The surface we are looking at belongs to an SCP2 domain-containing protein from Alcaligenaceae. Our binder, an antibody Fv, covers a patch built mainly from two helical stretches and their adjoining loops. One offers a tryptophan among charged side chains, and the other mixes hydrophobic and polar residues. Every structure and binding effect here is a computed prediction, and nothing has been measured.

Here is the target: MIDMLWRETLMLKVNTDERLVWRGRHLSTSFLLQVDQAEYVIQISAGRIATVKKGPFPIADWVFALRASEAAWLEFLKPLPKPGFHDVMAMLKLKQLKMEGDLYPLMSHLLYFKDVLASVRRCEVAV

And here is the starting antibody: VH: EVQLVESGGGLVKPGGSLRLSCAASGFTISDYSTHWVRQTPEKRLEWVATIFPEQGYTYFPDSVKGRFTISRDNAKNSLYLQMNSLRAEDTAVYYCARDNYDEDYFRPYGMDVWGQGTTVTVSS VL: DIVMTQTPLSLSVTPGQPASISCKSSQRLDYDMGPIDLNWYLQKPGQSPQLLIYYASKRYSGVPDRFSGSGSGTDFTLKISRVEAEDVGVYYCMQSDDVPLTFGGGTKVEIK

A model of the two together, with the target as the first chain:
Amino acid sequence: MIDMLWRETLMLKVNTDERLVWRGRHLSTSFLLQVDQAEYVIQISAGRIATVKKGPFPIADWVFALRASEAAWLEFLKPLPKPGFHDVMAMLKLKQLKMEGDLYPLMSHLLYFKDVLASVRRCEVAV
Amino acid sequence: EVQLVESGGGLVKPGGSLRLSCAASGFTISDYSTHWVRQTPEKRLEWVATIFPEQGYTYFPDSVKGRFTISRDNAKNSLYLQMNSLRAEDTAVYYCARDNYDEDYFRPYGMDVWGQGTTVTVSS
Amino acid sequence: DIVMTQTPLSLSVTPGQPASISCKSSQRLDYDMGPIDLNWYLQKPGQSPQLLIYYASKRYSGVPDRFSGSGSGTDFTLKISRVEAEDVGVYYCMQSDDVPLTFGGGTKVEIK
């Protein structure tokens, strides 16, 4: 379930959101998103998700990495996450997420990345 | 000398179409983000369209989305605005503009070259 | 849409005196650590707009140092330390932080 959110839903949600794409218009980068043992490399081109590839990766070819457990990502993805799981900076502060590599793209576009990651957040299912 | 020159303005009836051209000289138009900006009779400036240099993504405000398209012809070093289903509120002076590139931050920063403008009048 | 509100609408200045123009955005333009996408343009009578200030405070090449921009959040200011006859025209702020790109309503500067 979480695998499909990162591999498929992310691209759809981000690339159909014109305001979000504009906010990232100057950003082209790649990053690793790790969920326990599963790895995903996400390529961004001018604010659009160009590709999402699932590991394993024989060559580490990304600018920065966001690493957390499945439990941490599942809490983040709730419609109303607990305090400390509502964005990646809060998760970093609580040591529920690790950030590695060159973080300049992340920090210079922080609101963009917060919204990109939250774009796949699960809605509470009505009936 | 870096220069933009618009052409193709004129008088057109509501519902009609018009194609504006913008010829660039002194630089390669496909290397820059470029825009169309219009100035209404009340002197308000309104953004109309943007096209990006590499991926060629285009952006429009809701007021013209679906009616206007922006394009480039690299062989002619020119920018175009195709305007369809024109309305009276589209009456304006239309400028093309180059968004200059900041080599320190690797991003566009502001419209540093503007054409002289071409007038579009939409009236019965 | 981000609304850009300029005050005053017009300004009549004795030559050599300072002028100050305010531009307020309906939402913050500085959430990230990068440059602020806030520009100032001058349109002299009968001319196209010309870029004066970018990143809220950086002067464009060739712009005299009597022009200065400042501000953060939602509040931005263009100052002319000593107004000259060539400074007459309409000044516009513009944001490109979000689509649609939006301009302020303009401030007409005249010499009295």

H: and L: mark the antibody's heavy and light chains, and residues without a prefix are the target's. Numbering is sequential along each chain. We compare each mutant with the parent, the best design so far.

## Mutant 1: Neighbours in CDR-H3

We begin with H:R107→Q/H:P108→L, which is expected to hurt. The loop gives up a positive charge and a rigid proline, but neither design can be placed reliably on the target, so contacts offer no explanation. We keep the starting antibody.

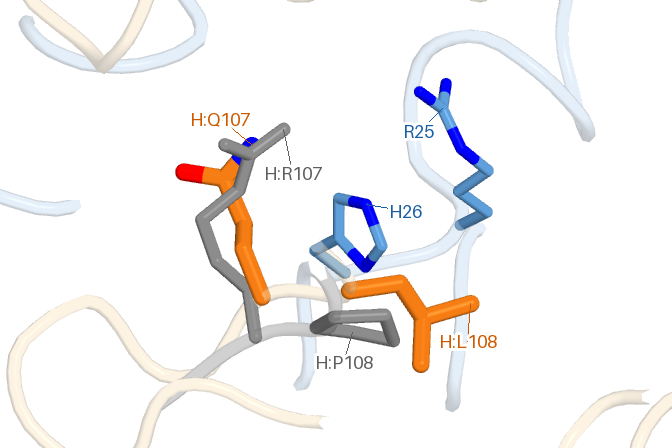
H:R107→Q/H:P108→L, with old side chains in gray, new ones in orange and the target's R25 and H26 in blue. In every panel, a dashed line is a polar contact in that particular model; the text goes by what most predictions agree on, which may be fewer bonds.

## Mutant 2: One extra carbon

L:V99→I, in CDR-L3, is expected to help. We now have a credible complex, where the isoleucine rests against E18, R19 and W22 and its backbone hydrogen-bonds to R19. The larger side chain may fit this helix more snugly, though we lack a dependable valine structure for comparison. This becomes the parent.

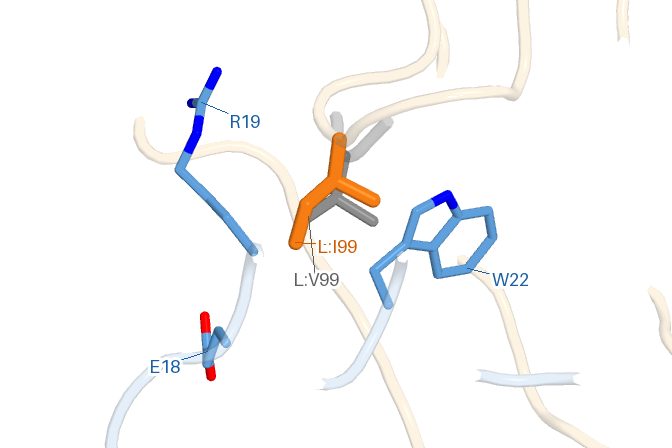
L:V99→I beside E18, R19 and W22.

## Mutant 3: Both CDR3 loops

H:R107→P/H:P108→S/L:S96→A is expected to hurt badly. In the parent, both heavy-chain residues lean on H26, and the backbone of L:S96 hydrogen-bonds to W22 and R25. The mutant has no convincing placement. Moving the proline might reshape CDR-H3, but we cannot separate the three replacements, and we keep none.

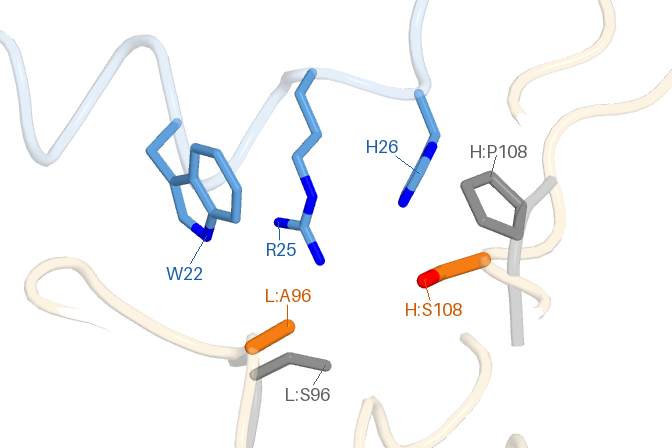
L:S96→A and H:P108→S with W22, R25 and H26.

## Mutant 4: Close chemical relatives

With H:F52→Y/H:Y57→F/L:I99→L, we expect binding to be hurt severely. Beforehand, H:F52 lies against W22 and R25, H:Y57 against R48, and L:I99 against E18, R19 and W22. Afterwards, the binding mode is uncertain. Hydroxyl groups and branching may matter to this fit, though no single cause is isolated. The parent stays.

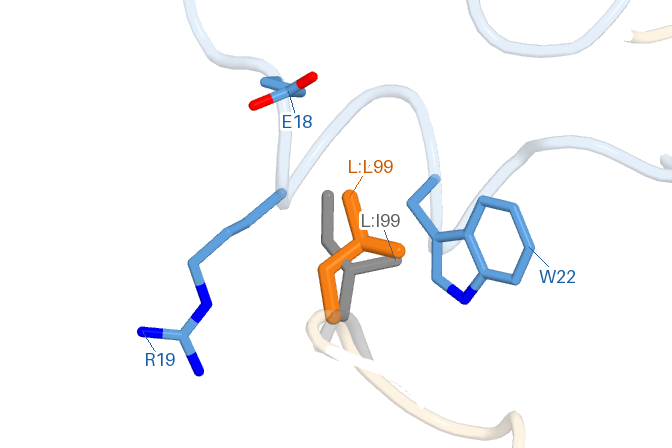
L:I99→L near E18, R19 and W22.

## Mutant 5: A proline and two aspartates

Next comes H:P108→S/L:D32→N/L:D97→E, and it is expected to help. H:S108 only grazes H26, where proline sat more firmly, and L:E97 stays as marginal as the aspartate was. CDR-L1 changes more. L:N32 keeps contact with H109 but trades hydrogen bonds to the L110 and L111 backbone for one to the R23 backbone. Meanwhile L:Y31 settles against R23 and Y112 and bonds to the L111 backbone. That rearrangement may account for the gain, and all three replacements go forward.

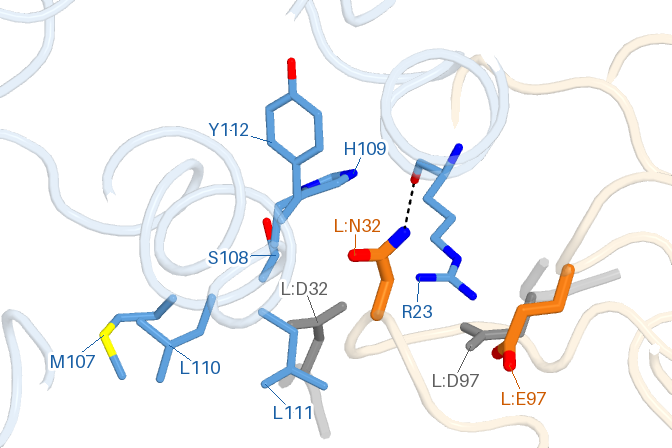
L:D32→N/L:D97→E with R23 and the stretch from M107 to Y112.

## Mutant 6: CDR-H3 and CDR-L1

H:R107→P/L:N32→D/L:D37→E is expected to hurt a great deal. The proline still meets H26 and removes a positive charge near R25, while L:E37 preserves a salt bridge to R25. L:D32 recovers its earlier hydrogen bonds, but L:Y31 loses its new contacts. With other contacts appearing at E18, W22 and M107, the size of the drop is hard to explain. Proline may strain the loop, as we suspected in mutant 3. We keep the parent.

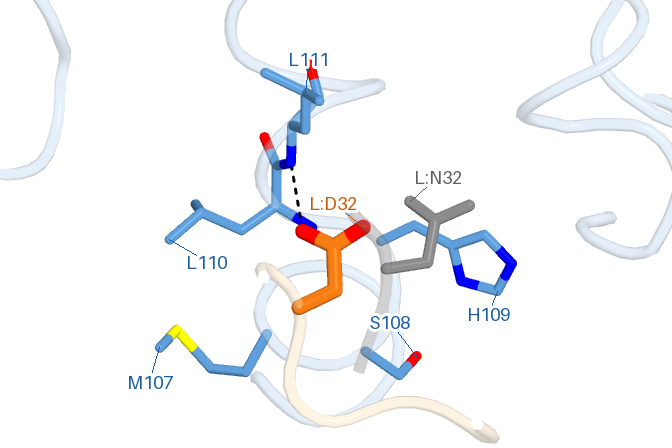
L:N32→D beside M107 through L111, with the old binder laid onto the new pose.

## Mutant 7: One acid in, one out

The pair H:S33→E/L:E97→V is expected to help. H:S33 had no lasting partner, whereas the longer glutamate reaches H26 with a hydrogen bond, bringing negative charge to a basic region. L:V97 only brushes W22, R23, R25 and L111. Elsewhere, H:T50 meets W22 and L:N32 bonds to the S108 backbone, while L:Y31 gives up its gains from mutant 5, so those seem dispensable. We adopt both replacements.

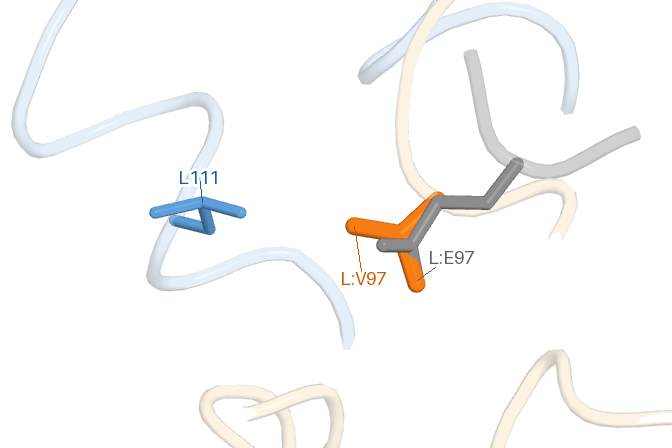
L:E97→V next to L111.

## Mutant 8: Three rings

For H:E33→H/L:D37→Y/L:V97→F, binding is expected to be badly hurt. We remove the acids that bonded to H26 and paired with R25, and put a bulky ring at a glancing contact. Lost charge pairing or crowding could be responsible, but there is no trustworthy structure to tell us. The parent stands.

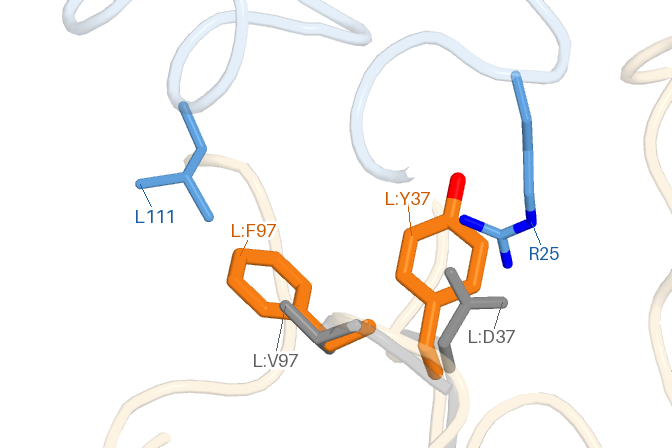
L:V97→F and L:D37→Y with R25 and L111, the mutant laid onto the earlier design's pose.

## Mutant 9: Charges for phenylalanines

H:F52→D/H:F106→K is expected to help. H:D52 gives up the ring's contacts with W22 and R25 without finding a steady partner, and H:K106 skims H26 as before. Now look at R25. It loses its bonds to L:D37 and L:S96, forms a salt bridge with H:E33, and is no longer close to the positive H:R107. Perhaps removing the ring lets R25 find better electrostatic surroundings, though neither replacement is tested alone. Both join the parent.

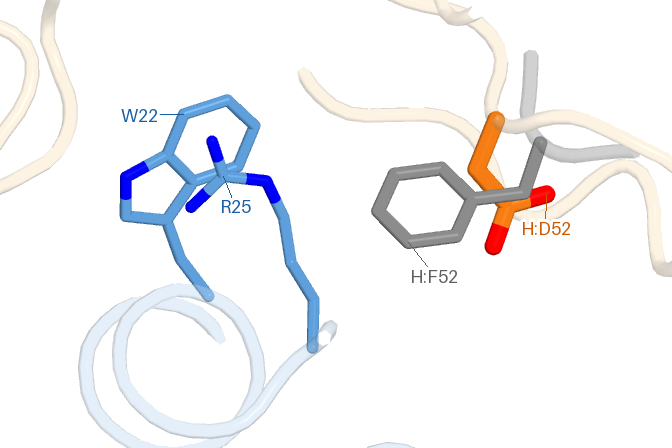
H:F52→D with W22 and R25.

## Mutant 10: Two glutamines

We expect H:E33→Q/L:M33→Q to hurt. Neutral H:Q33 touches W22 but loses the R25 salt bridge and the H26 hydrogen bond, and H:R107 is again near R25. L:Q33 retains methionine's contact and backbone hydrogen bond with M107, but lets go of Y104. The missing negative charge is a plausible cause, though either replacement could contribute. Neither is kept.

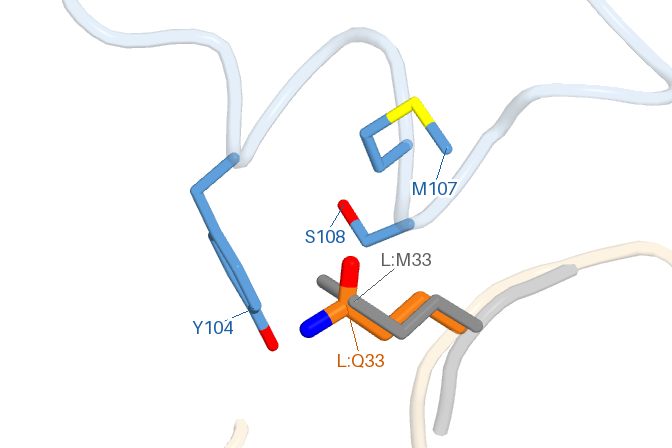
L:M33→Q alongside Y104, M107 and S108.

## Mutant 11: Tyrosine in CDR-H2

On its own, H:T50→Y is expected to make little difference. Both side chains lie against W22, and an added contact between H:Y59 and E18 brings no clear benefit. The position seems tolerant of size, and we stay with threonine.

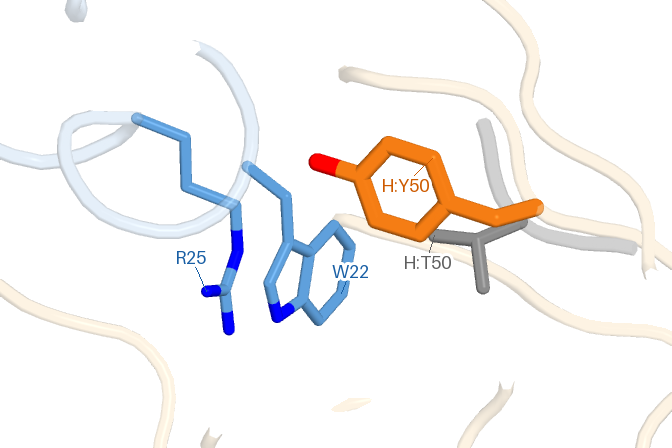
H:T50→Y near W22 and R25.

## Mutant 12: Histidine and arginine

Together, H:S108→H/L:I99→R are expected to hurt. H:H108 maintains serine's backbone hydrogen bond to H26. L:R99 touches the same residues as isoleucine and adds a salt bridge to E18, while L:N32 loses its bond to the S108 backbone. The new bridge may not repay the cost of placing a positive charge beside R19 and W22. The parent is unchanged.

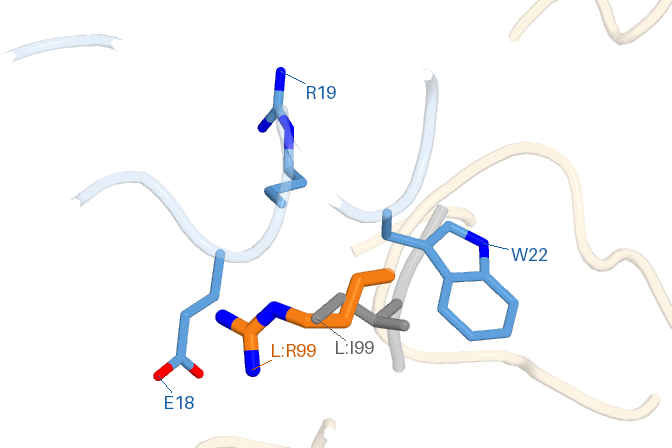
L:I99→R among E18, R19 and W22.

## Mutant 13: Larger light-chain residues

L:N32→Q/L:L101→F is expected to hurt substantially. Glutamine keeps asparagine's hydrogen bonds to the backbone of S108, L110 and L111, and phenylalanine meets W22 as leucine did. The heavy chain gains contacts with R48 and E18, but L:S96 loses its bond to W22 and L:I99 leaves E18. Extra bulk may displace CDR-L3, although the contacts hardly explain so large an effect. We set this mutant aside.

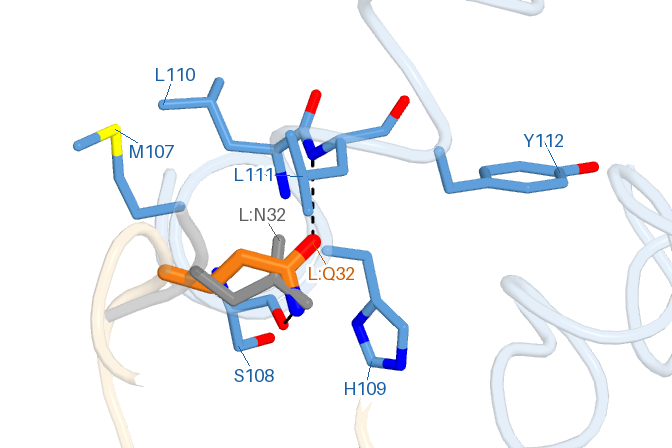
L:N32→Q against M107 through Y112.

## Mutant 14: Phenylalanine in CDR-L1

L:M33→F is expected neither to help nor to hurt appreciably. The contact and backbone hydrogen bond with M107 survive, while the Y104 contact disappears, suggesting that Y104 matters little. That also points toward H:E33→Q as the costlier replacement in mutant 10. Methionine stays.

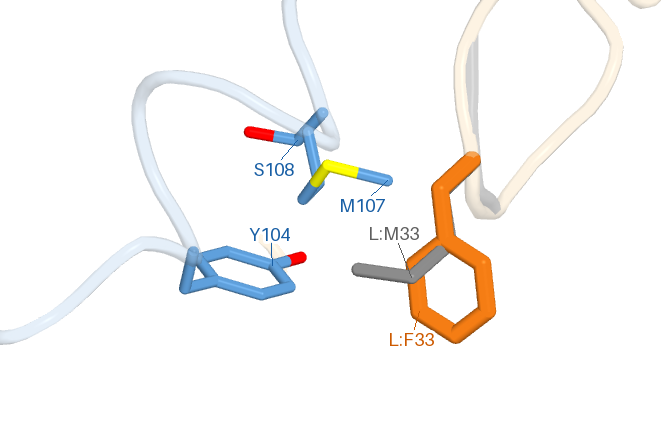
L:M33→F with Y104, M107 and S108.

## What this surface asks for

The best design is mutant 9, predicted to bind far better than the start. It carries H:S33→E/H:F52→D/H:F106→K/H:P108→S and L:D32→N/L:D97→V/L:V99→I, and its interface is modelled with confidence.

Here is its sequence: VH: EVQLVESGGGLVKPGGSLRLSCAASGFTISDYETHWVRQTPEKRLEWVATIDPEQGYTYFPDSVKGRFTISRDNAKNSLYLQMNSLRAEDTAVYYCARDNYDEDYKRSYGMDVWGQGTTVTVSS VL: DIVMTQTPLSLSVTPGQPASISCKSSQRLDYNMGPIDLNWYLQKPGQSPQLLIYYASKRYSGVPDRFSGSGSGTDFTLKISRVEAEDVGVYYCMQSVDIPLTFGGGTKVEIK

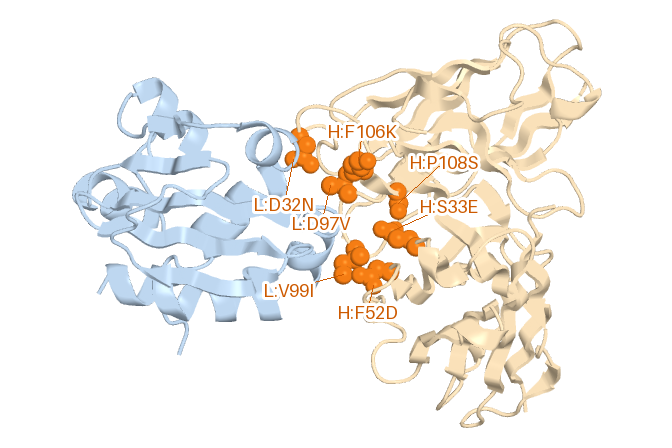
The whole final complex, with the target pale blue, the binder pale orange and side chains that differ from the start as orange spheres.

Around W22, the predictions favor close packing, with isoleucine at L:99, the only replacement to help in isolation, supported by L:L101, H:T50, H:Y59 and the backbone of L:S96. They favor glutamate at H:33 facing R25 and H26, along with aspartate at H:52 and lysine at H:106, whose benefit we see only as a pair. Nearby, L:D98 pairs with R23, framework H:K65 pairs with E18, and H:Y57 rests on R48, while H:R107 and H:S108 hold H26.

From M107 to L111, the favored design grips the target's backbone, using a short amide at L:32 and the main chain of L:33, where methionine or phenylalanine will do.

Our cautions all come from combined replacements. The predictions disfavor mutants with proline at H:107, no acid at H:33, leucine or arginine at L:99, or extra bulk at L:32, L:37 and L:101. Overall, they appear to reward fitting shapes and well-placed charges more than additional contacts.